# Editing a nanobody against a Streptomyces DUF2867 protein

The target was a DUF2867 domain-containing protein from Streptomyces.

Target sequence: MDATEIPTLPFIDEHTTTVEANAAAVWRELDALMHGARGFRVAVSTPGHELALVGHHPFSTYALIFHLDEATSGHTRLTAQTRARFPGRAGTLYRRLVIGTGGHALVVRHMLRRVRKRAPQGRGELRDQPPPTCRQSTT

Starting nanobody, numbered sequentially rather than by an antibody scheme: QVQLVESGGGLVQPGGSLRLSCAASRSISSIIAVGWYRQAPGKERESVASHLIGGVTIYADSVKGRFTISRDNAKNTVYLQMNSLKPEDTAVYYCTTFFMVLDFTSWGQGTQVTVSS

The two are predicted to dock like this:
């Protein structure tokens, strides 16, 4: 699925959280959280701004789109939008079981909460470089 | 999160049968959907069979009538019964769950099925 085809998928839901960290820190945590997740491919990657993932399985063709907006310094609004199609009768039933029960929304909100909790831990910390602390001014 | 371990593969002659098993680390009775994928050398991984809670199944056209997916909630196990095996069924077979709209499950090591004279 090409990134330009994402808008053709039906809108499912959208969840937003505010993270007490700058967009770069939020991006690093989001990228780490989504790294290695199976079943999707990166369709858009604009560090600090947008990460869009696409994929499919027998019950759905889908996109998960993250937008980052640092409207206030040190505070980033992180939005996760889901778009998906559910083919056939099996897809329709799957949608009811996943979306209709609220299960999908809980998982997405859990992912956002993990980013919200973890990104500030990296904020402004220079990097705990491990170590060779003896030389820090190289940055 | 559920860990899945595949087993039951092997070498079999064309026309033979095998039953693959997928053992889950926790109860599968509430897992909405489970499935089997396969990957032959040099090819992309493809869906083979899927089982939705409530009994709805989906099969790839190439295996309809020959393969049957089932789950045994008491044993926390998903099965793939493969009959009338053909050389083109040769692949590593993987089981997975479908937790959300998105596929977040990790692939296991899989189990090799080889159909050869």
């Amino acid at each position: 699925m090409d990134a330009t085809e994402i808008p053709t998928l039906p809108f499912i839901d959208e969840h937003t959280t505010t993270v007490e960290a700058n967009a770069a820190a939020v991006w690093r945590e989001l990228d780490a959280l989504m790294h290695g997740a199976r079943g999707f491919r990166v369709a858009v990657s604009t560090p600090g701004h947008e990460l869009a993932l696409v994929g499919h399985h027998p019950f759905s063709t889908y996109a998960l789109i993250f937008h980052l907006d640092e409207a206030t310094s040190g505070h980033t609004r992180l939005t996760a939008q889901t778009r998906a199609r559910f083919p056939g009768r099996a897809g329709t039933l799957y949608r009811r079981l996943v979306i209709g029960t609220g299960g999908h929304a809980l998982v997405v909100r859990h992912m956002l909460r993990r980013v919200r909790k973890r990104a500030p831990q990296g904020r402004g910390e220079l990097r705990d470089q491990p170590p060779p602390t003896c030389r820090q001014s190289t940055t | 999160q559920v860990q899945l371990v595949e087993s039951g593969g092997g070498l079999v002659q064309p026309g033979g049968s095998l039953r693959l098993s997928c053992a889950a680390s926790r109860s599968i009775s509430s897992i909405i959907a489970v499935g089997w994928y396969r990957q032959a050398p040099g090819k992309e991984r493809e869906s083979v069979a899927s089982h939705l809670i409530g009994g709805v199944t989906i099969y790839a056209d190439s295996v309809k009538g020959r393969f049957t997916i089932s789950r045994d909630n008491a044993k926390n196990t998903v099965y793939l019964q493969m009959n009338s095996l053909k050389p083109e069924d040769t692949a590593v077979y993987y089981c997975t769950t479908f937790f959300m709209v998105l596929d977040f499950t990790s692939w296991g090591q899989g189990t090799q099925v080889t159909v050869s004279s």

All structures and changes in binding were predicted by computation, and none was checked by experiment.

## G54L

Our model suggested that G54L hindered recognition of the target. Neither glycine nor leucine at this CDR2 position made a lasting contact, while the neighbouring binder residue I53 lost its packing against target L97. Replacing a flexible glycine may have disturbed the loop. The starting design was kept.

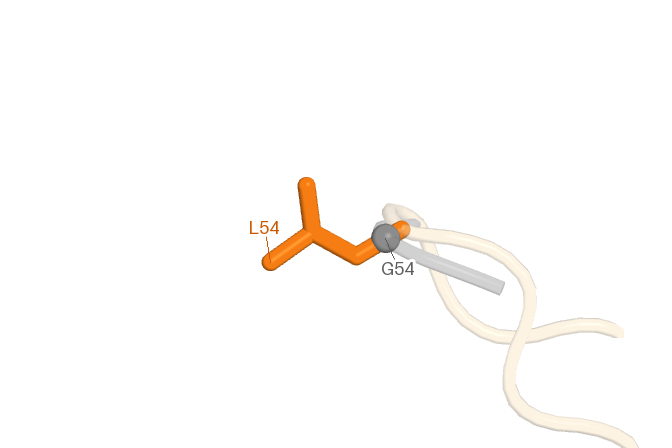
G54L, with the old side chain in gray and the new in orange; target residues, blue in close-ups, were too distant to be drawn here. Here and below, any dashes link polar atoms that lie close in one sampled model; a bond that most other predictions lack is treated as absent in the text.

## L52Y

L52Y was predicted to weaken binding greatly. In CDR2, L52 had nestled among target F59 and the helical residues L93, Y94 and L97. The mutant could not be placed reliably on the target, perhaps because tyrosine was too bulky or too polar for this hydrophobic patch. Leucine stayed.

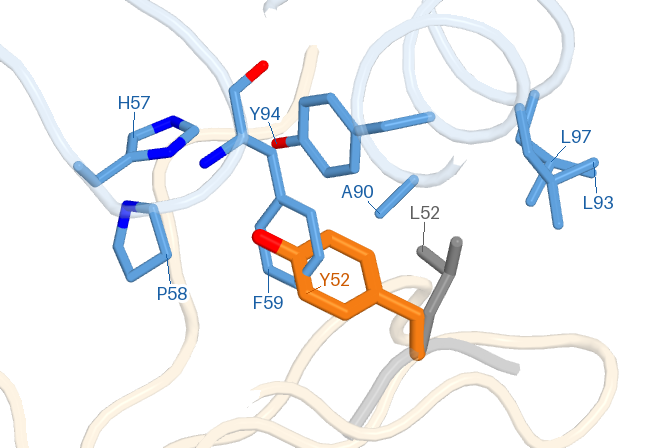
L52Y overlaid on the earlier design's pose, near target F59, L93, Y94 and L97.

## L102P

Carrying L102P, the binder was greatly improved in predicted binding over the starting design. Leucine at this CDR3 position had no stable partner, whereas proline packed against target M34, A37, F40 and L53. Nearby, binder F99 gained a backbone hydrogen bond to target H57, binder D103 a salt bridge with target R114, and binder F104 a contact with target V107. Binder I32 and V101 parted from target Y94 and H104, respectively.

Proline restricts the backbone while offering a compact nonpolar surface, so it may have held CDR3 in a shape that suited the site. This mutant became the best design so far.

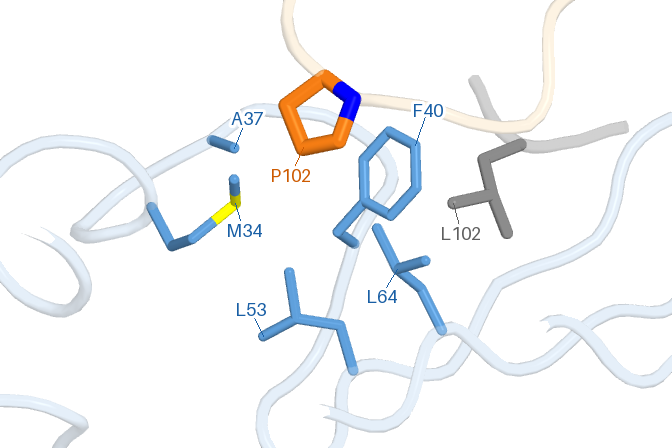
L102P, with the old binder overlaid on the new pose, near target M34, A37, F40, L53 and L64.

## A33G

Due to A33G, the modelled interaction was severely undermined. The alanine in CDR1 had touched target F59 and Y94, but glycine held no contact. Binder I32 and P102 picked up some packing, yet the salt bridge to target R114 disappeared, as did contacts made by binder M100 and F104. Losing the methyl group probably left a gap and loosened the backbone. The edit was dropped.

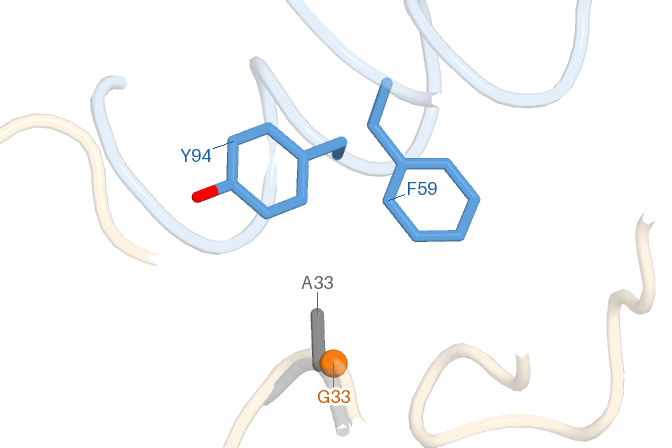
A33G beside target F59 and Y94.

## M100P

Our model estimated that M100P sharply diminished binding. In the best design so far, this CDR3 methionine reached target Y62, F86, I99 and H104. Proline met only target V98, and binder F99 lost its backbone hydrogen bond to target H57. The short ring apparently could not replace a long, flexible side chain, and it may also have distorted the loop. Methionine was retained.

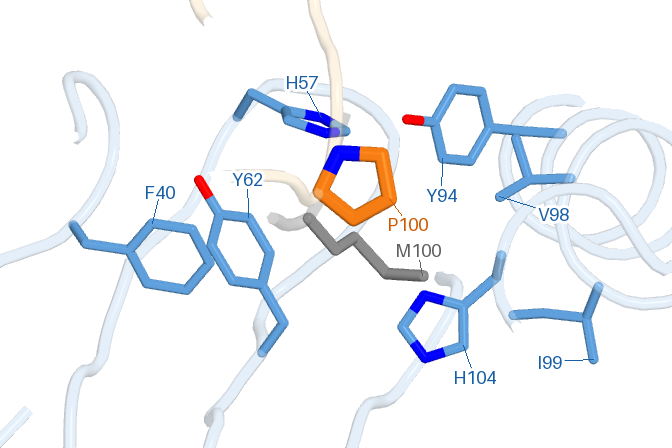
M100P near target H57, Y62, V98, I99 and H104.

## F104Y

Our model suggested that F104Y had little effect on recognition of the target. Either aromatic ring at this CDR3 position rested against target V107, so the added hydroxyl seemed to be tolerated without contributing much. Binder I32 regained contact with target Y94, but the best design so far still carried L102P alone.

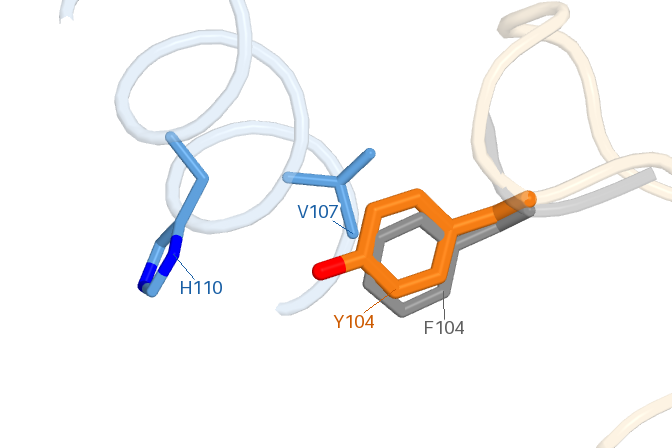
F104Y beside target V107 and H110.

## A33P, G54L and F104Y

Together, A33P, G54L and F104Y were predicted to strengthen binding. Binder P33 lay against target Y94 and V98, where alanine had met F59 and Y94. Binder L54 now reached target L97, and binder Y104 kept the contact with target V107. Elsewhere, binder I31 and Y37 gained packing and I32 and P102 lost some, while binder R26 approached the similarly charged target R114.

A better nonpolar fit along the target's helical surface may explain the gain, but no single edit could be credited. A33P was never tried alone, and G54L had been unfavorable in the starting design, which suggested that its effect might depend on its surroundings. All three edits joined L102P in the best design so far.

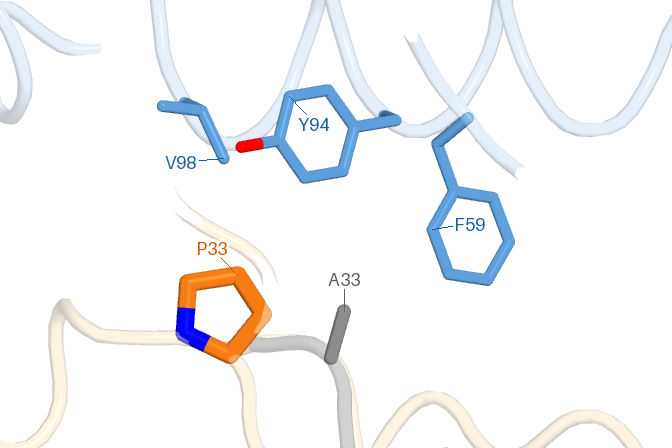
A33P beside target F59, Y94 and V98.

## F99Q, M100L and V101Y

Carrying F99Q, M100L and V101Y, the binder was badly impaired in predicted binding relative to the best design so far. In CDR3, F99 had packed against target V98 and V107, M100 against target Y62, F86, Y94 and H104, and V101 against target V107 and M111. No dependable complex emerged for the mutant. A polar amide, a shorter branched chain and a large ring could each have spoiled this largely hydrophobic fit. None was kept.

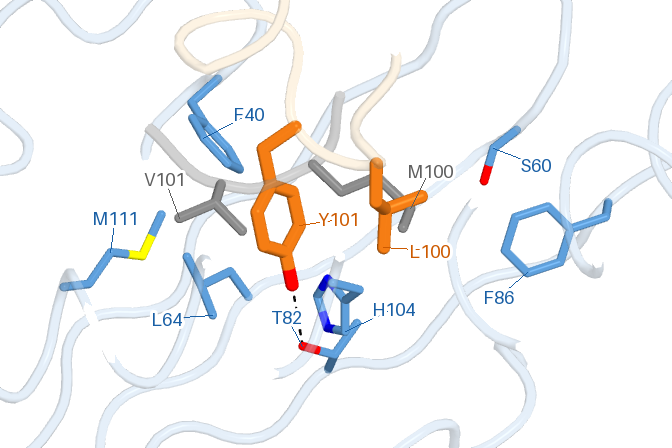
M100L and V101Y near target F40, L64, F86, H104 and M111.

## M100F, V101N and D103G

Due to M100F, V101N and D103G, the computed interaction was greatly undermined. These CDR3 edits put a rigid ring among the target's aromatic residues, a polar group where valine had met target V107 and M111, and glycine in place of the acid paired with target R114. The mutant's position on the target was uncertain, and the three effects could not be separated. It was set aside.

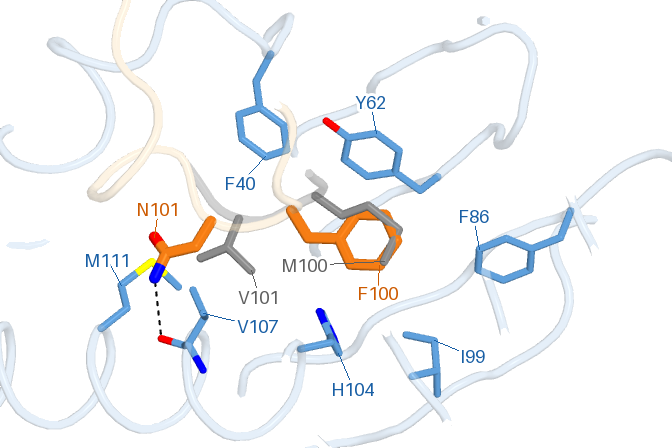
M100F and V101N near target Y62, F86, H104, V107 and M111.

## P102I

Our model estimated that P102I greatly diminished binding. Binder P102 had sat against target M34, F40 and L64, and with isoleucine no convincing bound arrangement was found. Since leucine had also fared much worse here, hydrophobicity alone seemed insufficient. Proline's compact shape or backbone constraint probably mattered, and it stayed.

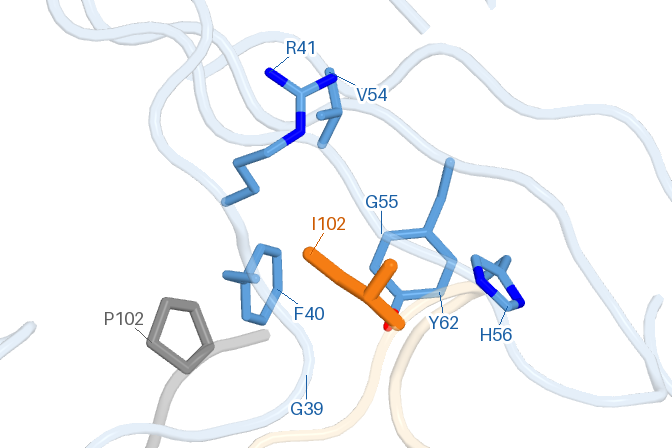
P102I overlaid on the earlier design's pose, near target G39, F40, V54 and Y62.

## V101M

Our model suggested that V101M severely hindered recognition of the target. The CDR3 valine had fitted against the helical target residues V107 and M111, whereas the mutant had no well-defined placement. Methionine is also nonpolar, so its extra length or lack of branching near the backbone was the likelier problem. Valine was retained.

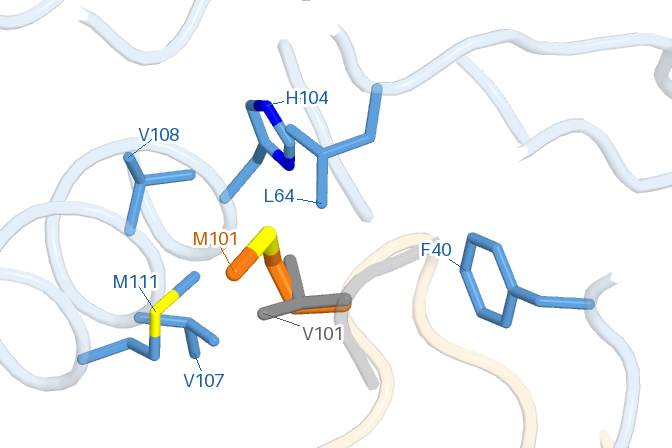
V101M near target F40, L64, V107, V108 and M111.

## L52E, F99Y and P102D

L52E, F99Y and P102D were together predicted to weaken binding greatly. Acids replaced binder L52, beside target F59 and L97, and binder P102, beside target M34 and F40. The ring facing target V98 and V107 also gained a hydroxyl. Burying unpaired charges is usually costly, but without a trustworthy structure or separate trials this remained an inference. The edits were dropped.

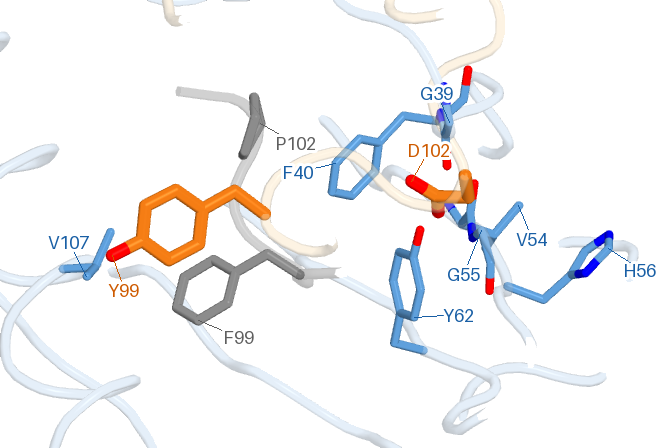
F99Y and P102D overlaid on the earlier design's pose, near target F40, Y62 and V107.

## F99I, Y104V and S106D

Carrying F99I, Y104V and S106D, the binder was strongly impaired in modelled binding. In CDR3, I99 only grazed the target, lacking phenylalanine's packing against target V98 and V107 and the backbone hydrogen bond to target H57. Binder V104 no longer held target V107, and binder D106, like the serine, merely brushed target R38. Framework W107 also lost its backbone hydrogen bond to that arginine. The smaller side chains plausibly could not span the gaps that the rings had filled. The mutant was discarded.

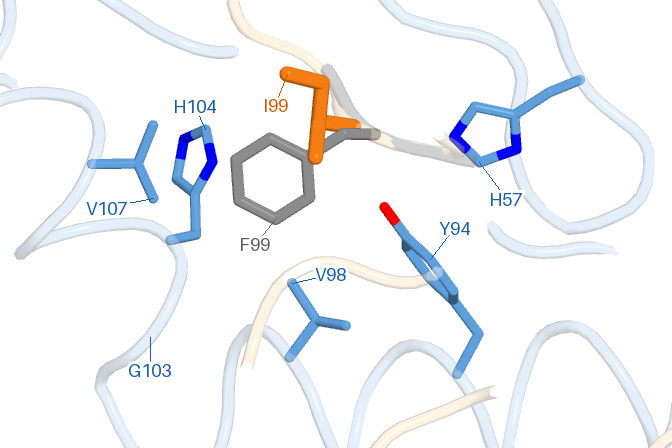
F99I near target H57, Y94, V98 and V107.

## F98M

Due to F98M, the predicted interaction was undermined. Methionine at this CDR3 position preserved the packing against target H57, P58 and F59 and the backbone hydrogen bond to target Y94, and added one to H57. The local contacts therefore did not explain the result. Changes elsewhere were mixed, though binder L52 parting from target L93 and binder V101 from target M111 may have contributed. Phenylalanine stayed.

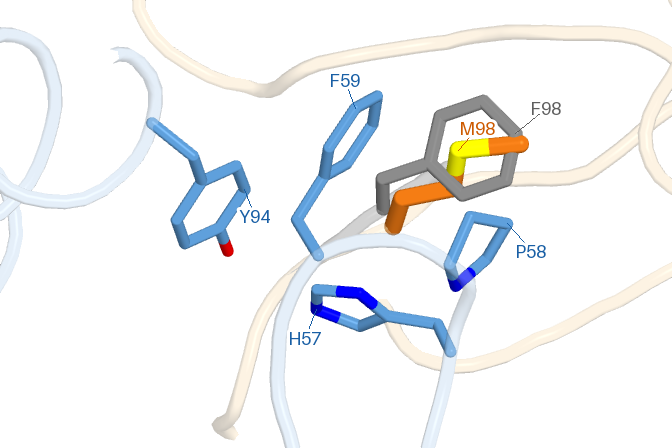
F98M beside target H57, P58, F59 and Y94.

## I31L, S50G and L52Q

Our model estimated that I31L, S50G and L52Q together greatly diminished binding. I31 in CDR1 had touched target G103, while S50 and L52 in CDR2 had both met target F59. The mutant could not be positioned with confidence. Placing polar glutamine in the hydrophobic patch around binder L52 was a plausible cause, although the other edits may have shared in the loss. None was carried forward.

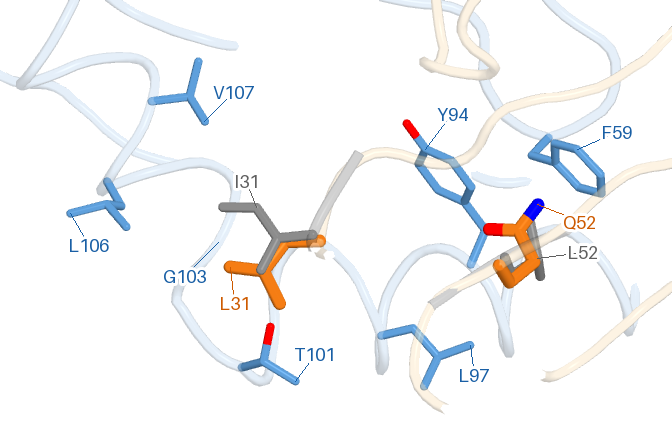
L52Q and I31L overlaid on the earlier design's pose, near target F59, Y94, L97 and G103.

## What the target wants from a binder

The best design overall carried A33P, G54L, L102P and F104Y. It was predicted to bind far better than the starting nanobody, and its interface was modelled with confidence.

Final sequence: QVQLVESGGGLVQPGGSLRLSCAASRSISSIIPVGWYRQAPGKERESVASHLILGVTIYADSVKGRFTISRDNAKNTVYLQMNSLKPEDTAVYYCTTFFMVPDYTSWGQGTQVTVSS

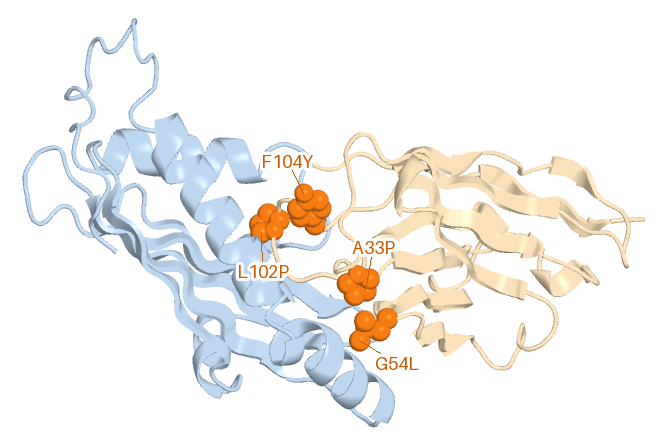
The final complex, with the target in pale blue, the binder in pale orange and the side chains that differ from the start as orange spheres.

The predictions favored a closely fitted, mostly hydrophobic CDR3. That meant phenylalanine at binder position 98 against target H57 to F59, another at 99 against target V98 and V107, and a flexible methionine at 100 among the target's aromatic residues. A small valine suited 101, and proline at 102, against target M34, F40 and L64, gave the clearest single gain. Binder D103 supplied a salt bridge to target R114, and either phenylalanine or tyrosine served at 104.

Outside CDR3, the predictions favored leucine at binder position 52, between target F59 and the helical L93, Y94 and L97. Binder P33 and L54 were supported only as part of a combination. The changes to avoid were glycine at 33, methionine at 98 or 101, proline at 100, tyrosine at 52, and leucine or isoleucine at 102. Combinations that put polar or charged groups at 52, 101 or 102 also fared poorly. Even among nonpolar side chains, predicted binding appeared to depend on the size and shape suited to each position.